# Reading a Nanobody Interface on an AAA-Type ATPase

## The surface being covered

The binder in this example covers a patch of its target where a helical face meets several loops. The target is an ATPase AAA-type core domain-containing protein from Dysgonomonas sp., and the sequence used may be one domain of it. The binder is a nanobody, a single antibody domain that reaches its target mainly through three loops, CDR1, CDR2 and CDR3. Every structure and every change in binding described here is computed; nothing has been measured in a laboratory.

Target sequence: MVIEQLYYYATHNPSFAGDLNKGILLQGKYGCGKTILLETYSLLHNHIVKKFCLNQPLLLFIKSVELQEQIIRQSVKMFVQRPLIIDEFGREPKTAQDYGNINRPISELLSLRSDAGTLTHGTTNFILDTLSSEEFYGRMIGYRLKAMFNFITLQGESRRH

Starting nanobody: QVQLVESGGGLVQAGDSLRLSCAASGRTFSVYTMGWFRQAPGKERERVASINRGGRYTDYADSVKGRFTISRDNAKRTLYLQMNTLKPEDTAVYYCAAISLLGTVYWGQGTQVTVSS

Computed backbone of the complex, before any changes:
């Protein structure tokens, strides 16, 4: 079921149950294969980009922690327009160490990408309610996540044989 | 899936211009990478130009750079190829292509372009 839906998405098949104009957010527990699925997708996507459209930016696959560090070093603007897969949404630091400066780089990026309509994919171990909590991204970003993504839950293993 | 119909081909003289159009049916035109390919008699089909889904990024075969321009209008579900300064070696059947994220290619029926010297 999930693999069939991802195949429909990747082939632009109208049988895809969600919105082909939105990105994919894979939800599931650690080790269920969601990172490998989207990393493989990025490699296939970039192969096609190289084969047919050589001048567009490649799809960047990057962990949320690493992306946050690069935004701090460079600028959020560098990441607004390029296609991204953000691995492990919510795993970046959420403590008060940046609160004195009110600096939440991933939240700012998500807001800007939602406004720009830029294709974004990702993975997360968290449900939307958790991502929408004040300790994570807050309710406003939570609403933007609904607008940006098709939410697909990936099960790690079946208990019913 | 997507159906593609090319038009605008014909017989022209060297140095002339033509504009090819490709009309798409179906609701998903805007998600495809699109391309123009051509095939001369006895030769393999070759890429002429390509354009990403948003229209922002284009690429061209070396043989047509500076002479041909690819564009798309997602609202009209139409792909274009403006061909200027045509040469006899541009003579071919030109095909519209819609390319999925996994590389599945949906082809049109083709339109003949013949450039006489």
């Amino acid at each position: 079921m999930v693999i069939e839906q991802l195949y429909y998405y990747a082939t632009h098949n109208p049988s895809f149950a969600g919105d082909l104009n939105k990105g994919i957010l894979l939800q599931g527990k650690y080790g269920c294969g969601k990172t490998i699925l989207l990393e493989t997708y990025s490699l296939l996507h970039n192969h096609i980009v190289k084969k047919f459209c050589l001048n567009q930016p490649l799809l960047l696959f990057i962990k949320s922690v690493e992306l946050q560090e690069q935004i701090i070093r460079q600028s959020v603007k560098m990441f607004v327009q390029r296609p991204l897969i953000i691995d492990e949404f919510g795993r970046e630091p959420k403590t008060a160490q940046d609160y004195g400066n009110i600096n939440r780089p991933i939240s700012e990026l998500l807001s800007l990408r939602s406004d720009a309509g830029t294709l974004t994919h990702g993975t997360t171990n968290f449900i939307l309610d958790t991502l929408s909590s004040e300790e994570f991204y807050g309710r406003m970003i939570g609403y933007r996540l609904k607008a940006m993504f098709n939410f697909i839950t990936l099960q790690g293993e079946s208990r019913r044989h | 899936q997507v159906q593609l119909v090319e038009s605008g081909g014909g017989l022209v003289q060297a140095g002339d211009s033509l504009r090819l159009s490709c009309a798409a049916s179906g609701r998903t035109f805007s998600v495809y990478t699109m391309g123009w390919f051509r095939q001369a008699p006895g030769k393999e089909r070759e890429r002429v130009a390509s354009i990403n889904r948003g229209g922002r990024y284009t690429d061209y075969a070396d043989s047509v750079k500076g002479r041909f321009t690819i564009s798309r209008d997602n609202a009209k579900r139409t792909l274009y190829l403006q061909m200027n300064t045509l040469k006899p070696e541009d003579t071919a059947v030109y095909y519209c292509a819609a390319i999925s994220l996994l590389g599945t290619v949906y082809w049109g029926q083709g339109t003949q372009v013949t450039v006489s010297s």

Residues are numbered sequentially along each chain, so the nanobody numbers do not follow an antibody scheme. On the target, the helices offer Tyr7, Ala10, Thr11, Tyr41, Leu44, His45, Ile48 and Phe52. The loops add His12, Pro14, Leu20, Asn21, Cys53, Leu54, Asn55, Gln56, Pro57, Gln81 and Leu119. The patch is therefore a mixture of greasy side chains, aromatic rings and uncharged polar groups. Each variant below is compared with the working design, meaning the best design so far.

## CDR2 and CDR1 at the loop surface

The p.Ser50Ala change, in CDR2, is predicted to be neutral for binding, and the working design keeps its serine. The starting nanobody cannot be placed on the target with any certainty, so the original contacts of Ser50 are unknown. In the variant, Ala50 makes only a marginal contact with target Leu54. The substitution removes a hydroxyl group, but the model offers too little detail to say why this makes no difference.

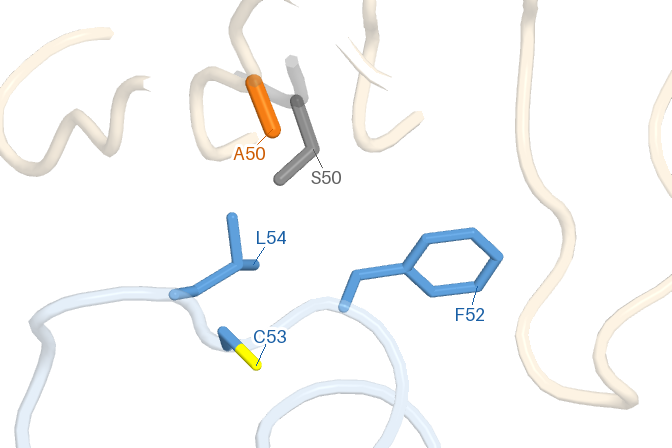
Close-up of p.Ser50Ala near target residues Phe52, Cys53 and Leu54, with the old side chain in gray, the new one in orange and the target's residues in blue. Each close-up shows one of several predicted models, with close polar atoms joined by dashes; the text goes by what most predictions agree on, which may be fewer bonds.

For the p.Thr33Glu variant, in CDR1, the predicted strength of binding shrinks, and the threonine stays. Neither residue can be located reliably against the target, so no contact can be said to be won or lost. One inference is that glutamate, larger and negatively charged, is poorly suited to a surface made largely of uncharged groups.

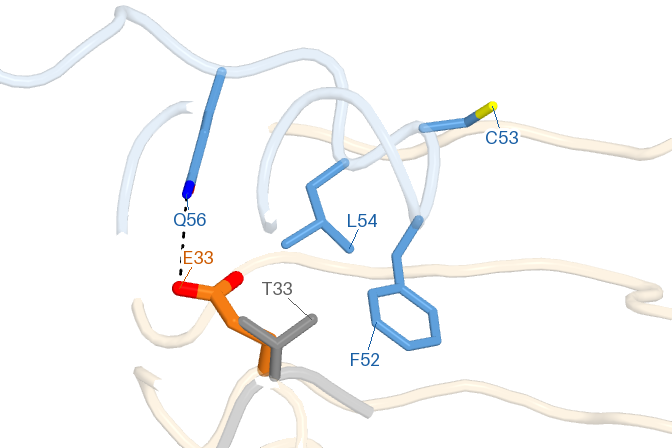
Close-up of p.Thr33Glu with target residues Phe52, Cys53, Leu54 and Gln56.

## CDR3 and the edge of CDR2

The next variant pairs p.Tyr57Leu in CDR2 with p.Gly103Ser in CDR3; together they are a predicted loss for binding, and neither is carried forward. The model gives no dependable position for either residue, before or after. Leucine lacks tyrosine's aromatic ring and hydroxyl, which may matter, but serine also adds a side chain where glycine has none. The pair cannot show which substitution does the harm.

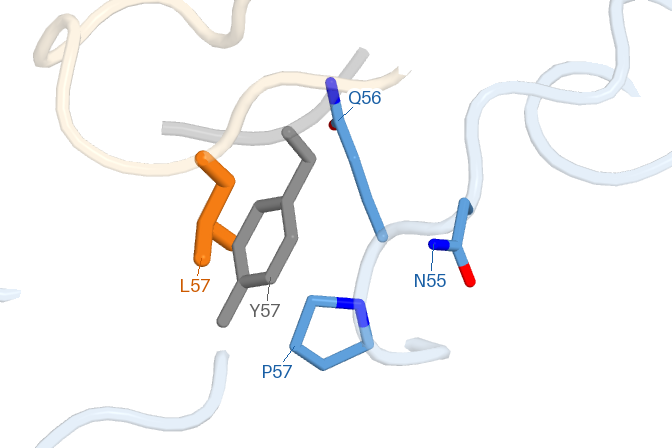
Close-up of p.Tyr57Leu, from the variant that also carries p.Gly103Ser, with target residues Asn55, Gln56 and Pro57.

As far as binding the target goes, p.Gly103Phe in CDR3 is detrimental in the prediction, so the glycine remains. Here too, the contacts on both sides of the comparison are unresolved. Glycine is the smallest residue and phenylalanine one of the bulkiest, so a plausible inference is that this part of CDR3 has little room for a large ring.

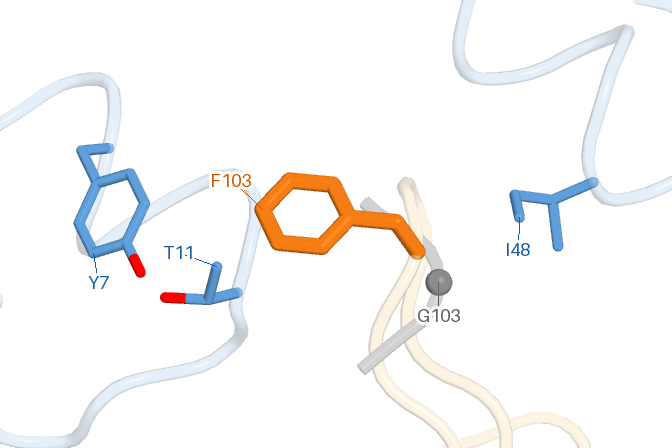
Close-up of p.Gly103Phe with target residues Tyr7, Thr11 and Ile48.

On this prediction, p.Leu102Lys, also in CDR3, would make binding weaker, and the working design is unchanged. The model still does not fix the residue's surroundings. The substitution exchanges a greasy side chain for a positively charged one, and the likely inference is that leucine's nonpolar character is worth more here than lysine's charge.

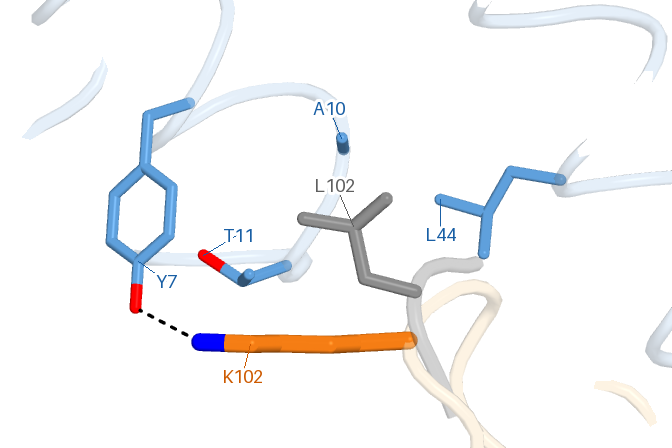
Close-up of p.Leu102Lys with target residues Tyr7, Ala10, Thr11 and Leu44.

With p.Ile99Phe, at the start of CDR3, the binder is likely tighter than the working design, according to the model, and Phe99 is carried forward. Ile99 had no reliable placement, but Phe99 settles against target Ile48, Phe52 and Leu54. All three are nonpolar, so the larger aromatic side chain probably gives them more greasy surface to meet.

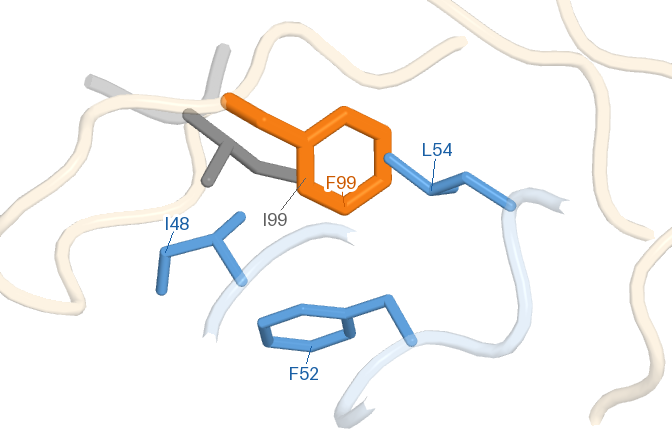
Close-up of p.Ile99Phe with target residues Ile48, Phe52 and Leu54.

## CDR1, CDR3 and the rim of CDR2

The combined p.Val31Asn and p.Leu101Tyr change, in CDR1 and CDR3, is predicted to hurt binding, and both original residues stay. Val31 touches target His12, Leu20 and Asn21. Asn31 keeps contact with His12 and Leu20, and its side chain hydrogen-bonds to the backbone of Leu20 and to Asn21. Leu101 rests against target Ala10, Tyr41, Leu44 and His45; Tyr101 gains Tyr9 but loses Leu44, while the backbone hydrogen bond to Ala10 survives. Elsewhere, binder Tyr57 lets go of target Gln81. Losing the nonpolar contact with Leu44 may contribute, but the two substitutions cannot be judged separately.

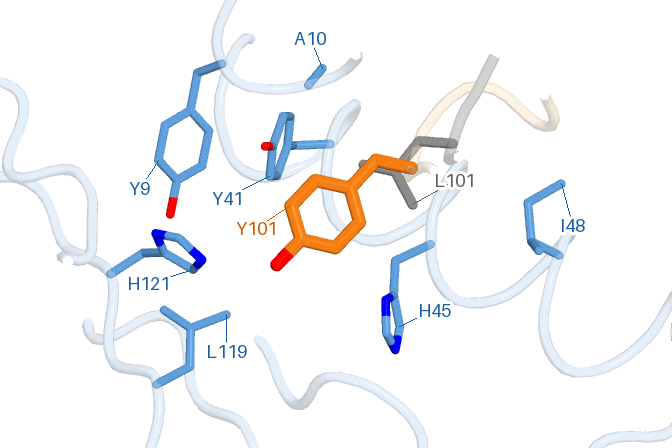
Close-up of p.Leu101Tyr, from the variant that also carries p.Val31Asn, with target residues Tyr9, Ala10, Tyr41, His45, Ile48, Leu119 and His121.

For the p.Arg56Asp variant, in CDR2, the predicted strength of binding grows, and Asp56 joins the working design. The arginine side chain hydrogen-bonds to the backbone of target Ala116. Aspartate gives that up and has only a fleeting contact with Gln81. Neighboring binder Tyr57 moves its contacts from Gln81 to target Gln56. The side chain's charge is reversed, yet no charged partner appears, so the contacts do not explain the gain.

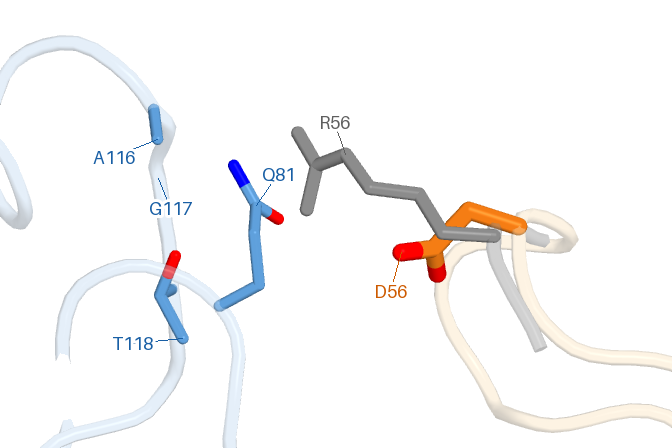
Close-up of p.Arg56Asp with target residues Gln81, Ala116, Gly117 and Thr118.

p.Tyr57His, in CDR2, is predicted to be binding-neutral, and the tyrosine is retained. Tyr57 hydrogen-bonds through its backbone to target Gln56 and lies against Gln56 and Pro57. His57 preserves all of this and adds a side-chain hydrogen bond to Gln56. Both side chains are aromatic, which may be why they are interchangeable here, although the extra bond brings no predicted benefit.

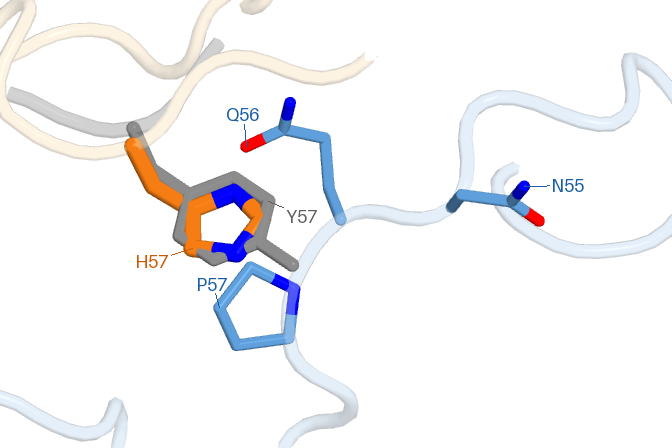
Close-up of p.Tyr57His with target residues Asn55, Gln56 and Pro57.

## CDR3 at Tyr7 and CDR2 at Leu54

As far as binding the target goes, p.Leu102Arg in CDR3 is severely detrimental in the prediction, and it is not kept. Leu102 nestles against target Tyr7 and Thr11, whereas Arg102 retains only Thr11. Other contacts disappear too: binder Val31 with Asn21, Arg47 with Cys53, and the backbone hydrogen bond between Leu101 and Ala10. As with lysine, a positive charge is probably a poor replacement for a nonpolar side chain at this position.

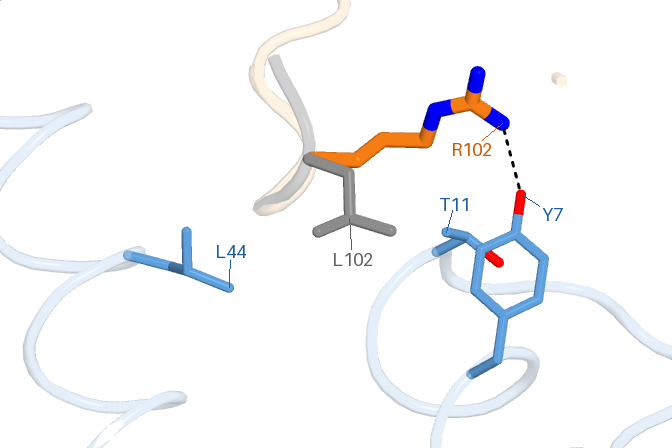
Close-up of p.Leu102Arg with target residues Tyr7, Thr11 and Leu44.

On this prediction, p.Ser50Thr in CDR2 would make binding much weaker, so the serine stays. Ser50 now has a clear role: its side chain hydrogen-bonds to the backbone of target Leu54 and to Gln56, and it touches both residues. Thr50 reproduces every one of these contacts; the only listed loss is between binder Arg47 and Cys53. Threonine's extra methyl group may be crowded, but the contacts alone do not account for so large a drop.

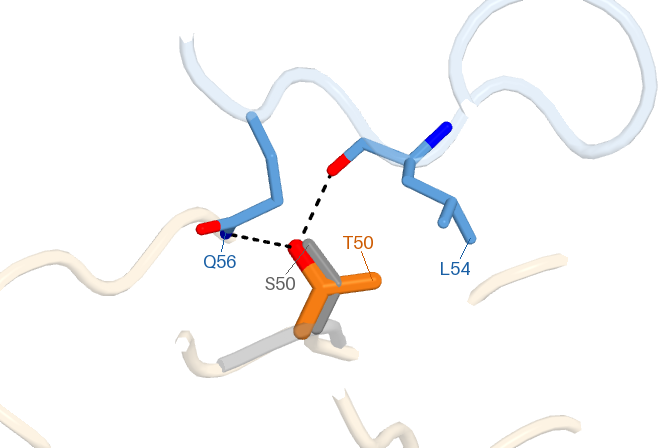
Close-up of p.Ser50Thr with target residues Leu54 and Gln56.

## CDR1 beside His12

With p.Val31Thr, in CDR1, the binder is again likely tighter than the working design, as modelled, and Thr31 is carried forward. Val31 makes nonpolar contact with target His12, Leu20 and Asn21. Thr31 still touches Leu20, but meets His12 with hydrogen bonds from both its backbone and its side chain. Binder Thr28 also comes into contact with His12. The likely advantage is polarity: threonine's hydroxyl can hydrogen-bond, and valine's side chain cannot.

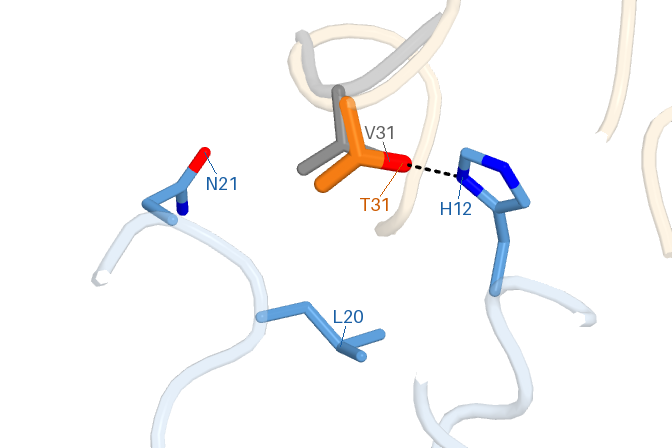
Close-up of p.Val31Thr with target residues His12, Leu20 and Asn21.

## CDR3 against Phe52

The p.Phe99His change, in CDR3, is predicted to hurt binding badly, and Phe99 remains. The phenylalanine lies against target Ile48, Phe52 and Leu54, while the histidine has no dependable placement there. Both have rings, but histidine's is more polar, which probably suits these nonpolar neighbors less well.

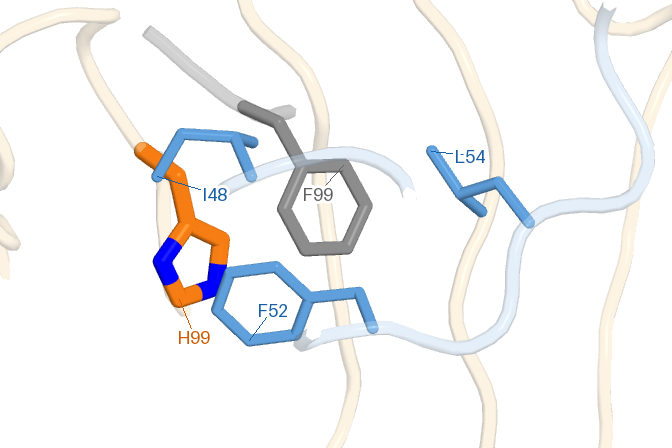
Close-up of p.Phe99His with target residues Ile48, Phe52 and Leu54.

## CDR2 and CDR3 in combination

For the variant joining p.Asp59Thr in CDR2 to p.Leu101Val in CDR3, the predicted strength of binding grows, and both enter the working design. Asp59 hydrogen-bonds to target Asn55; the Thr59 side chain bonds instead to the backbone of Leu54, still touching Asn55. Val101 gives up Leu101's contact and backbone hydrogen bond with Ala10, keeps Tyr41 and His45, and gains Leu44. Elsewhere, binder Phe37 reaches Leu54 and Arg53 bonds to Asn21, while Thr28 loses His12 and Asn52 loses Gln56. Threonine may help by keeping a hydrogen bond without a charge, but the gain belongs to the pair.

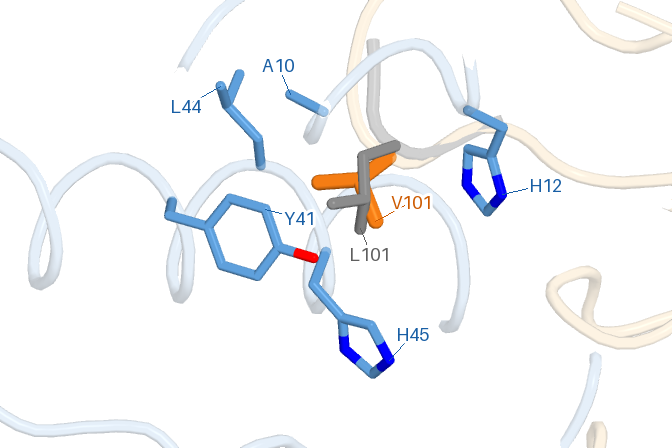
Close-up of p.Leu101Val, from the variant that also carries p.Asp59Thr, with target residues Ala10, His12, Tyr41, Leu44 and His45.

## CDR1 at His12 once more

p.Tyr32Leu, in CDR1, is a predicted loss for binding, and Tyr32 stays. Both side chains touch target His12, and in the variant binder Thr28 touches it as well, so the list of contacts shows no deficit. Losing tyrosine's aromatic ring may weaken the interaction with the histidine ring.

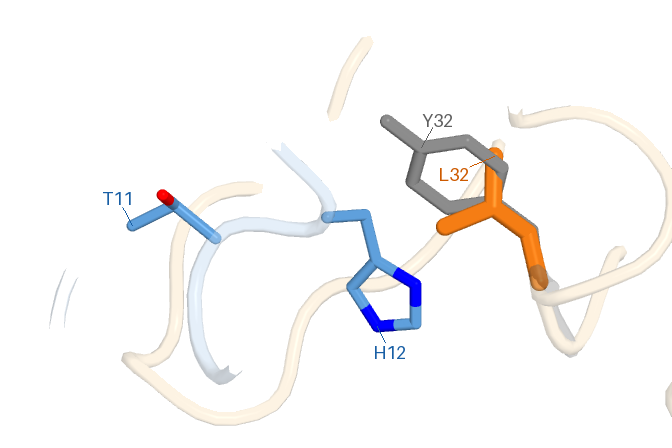
Close-up of p.Tyr32Leu with target residues Thr11 and His12.

## The complete interface

The best design overall carries Thr31, Asp56, Thr59, Phe99 and Val101. It is predicted to bind far better than the starting nanobody, and its placement on the target is now modelled with confidence.

Final nanobody: QVQLVESGGGLVQAGDSLRLSCAASGRTFSTYTMGWFRQAPGKERERVASINRGGDYTTYADSVKGRFTISRDNAKRTLYLQMNTLKPEDTAVYYCAAFSVLGTVYWGQGTQVTVSS

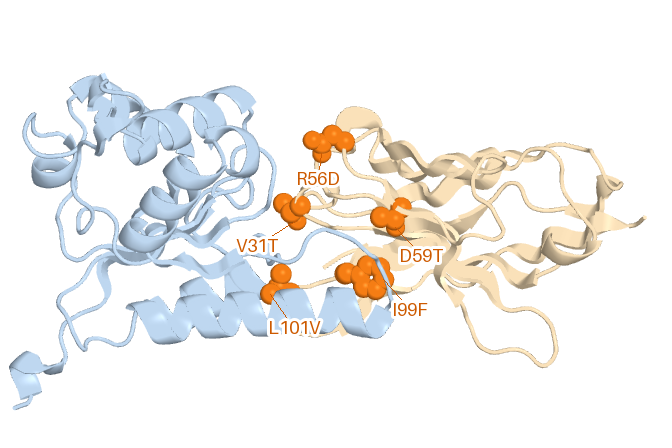
The whole final complex, with the target in pale blue, the binder in pale orange and the side chains that differ from the start as orange spheres.

## What this target wants from a binder

The predictions favor a nonpolar CDR3. Position 99 wants a large, greasy aromatic to meet target Ile48, Phe52 and Leu54; isoleucine is weaker and histidine much worse. Position 102 wants leucine beside Tyr7, Ala10 and Thr11, and both positive charges tried there are unfavorable. Valine at 101 meets Tyr41, Leu44 and His45, though its benefit is known only alongside Thr59. Glycine looks best at 103: phenylalanine is worse, and serine was tried only within a losing pair.

In CDR2, the predictions favor a small serine at 50, bonded to Leu54 and Gln56; threonine is much worse, while alanine was neutral only in the poorly placed starting design. An aromatic at 57 suits Gln56 and Pro57. Aspartate is preferred to arginine at 56, for reasons still unclear.

In CDR1, Thr31 and Tyr32 together serve His12, one by hydrogen bonding and the other with its ring. The main things to avoid are positive charge at 102, glutamate at 33, and added bulk at 50 or 103.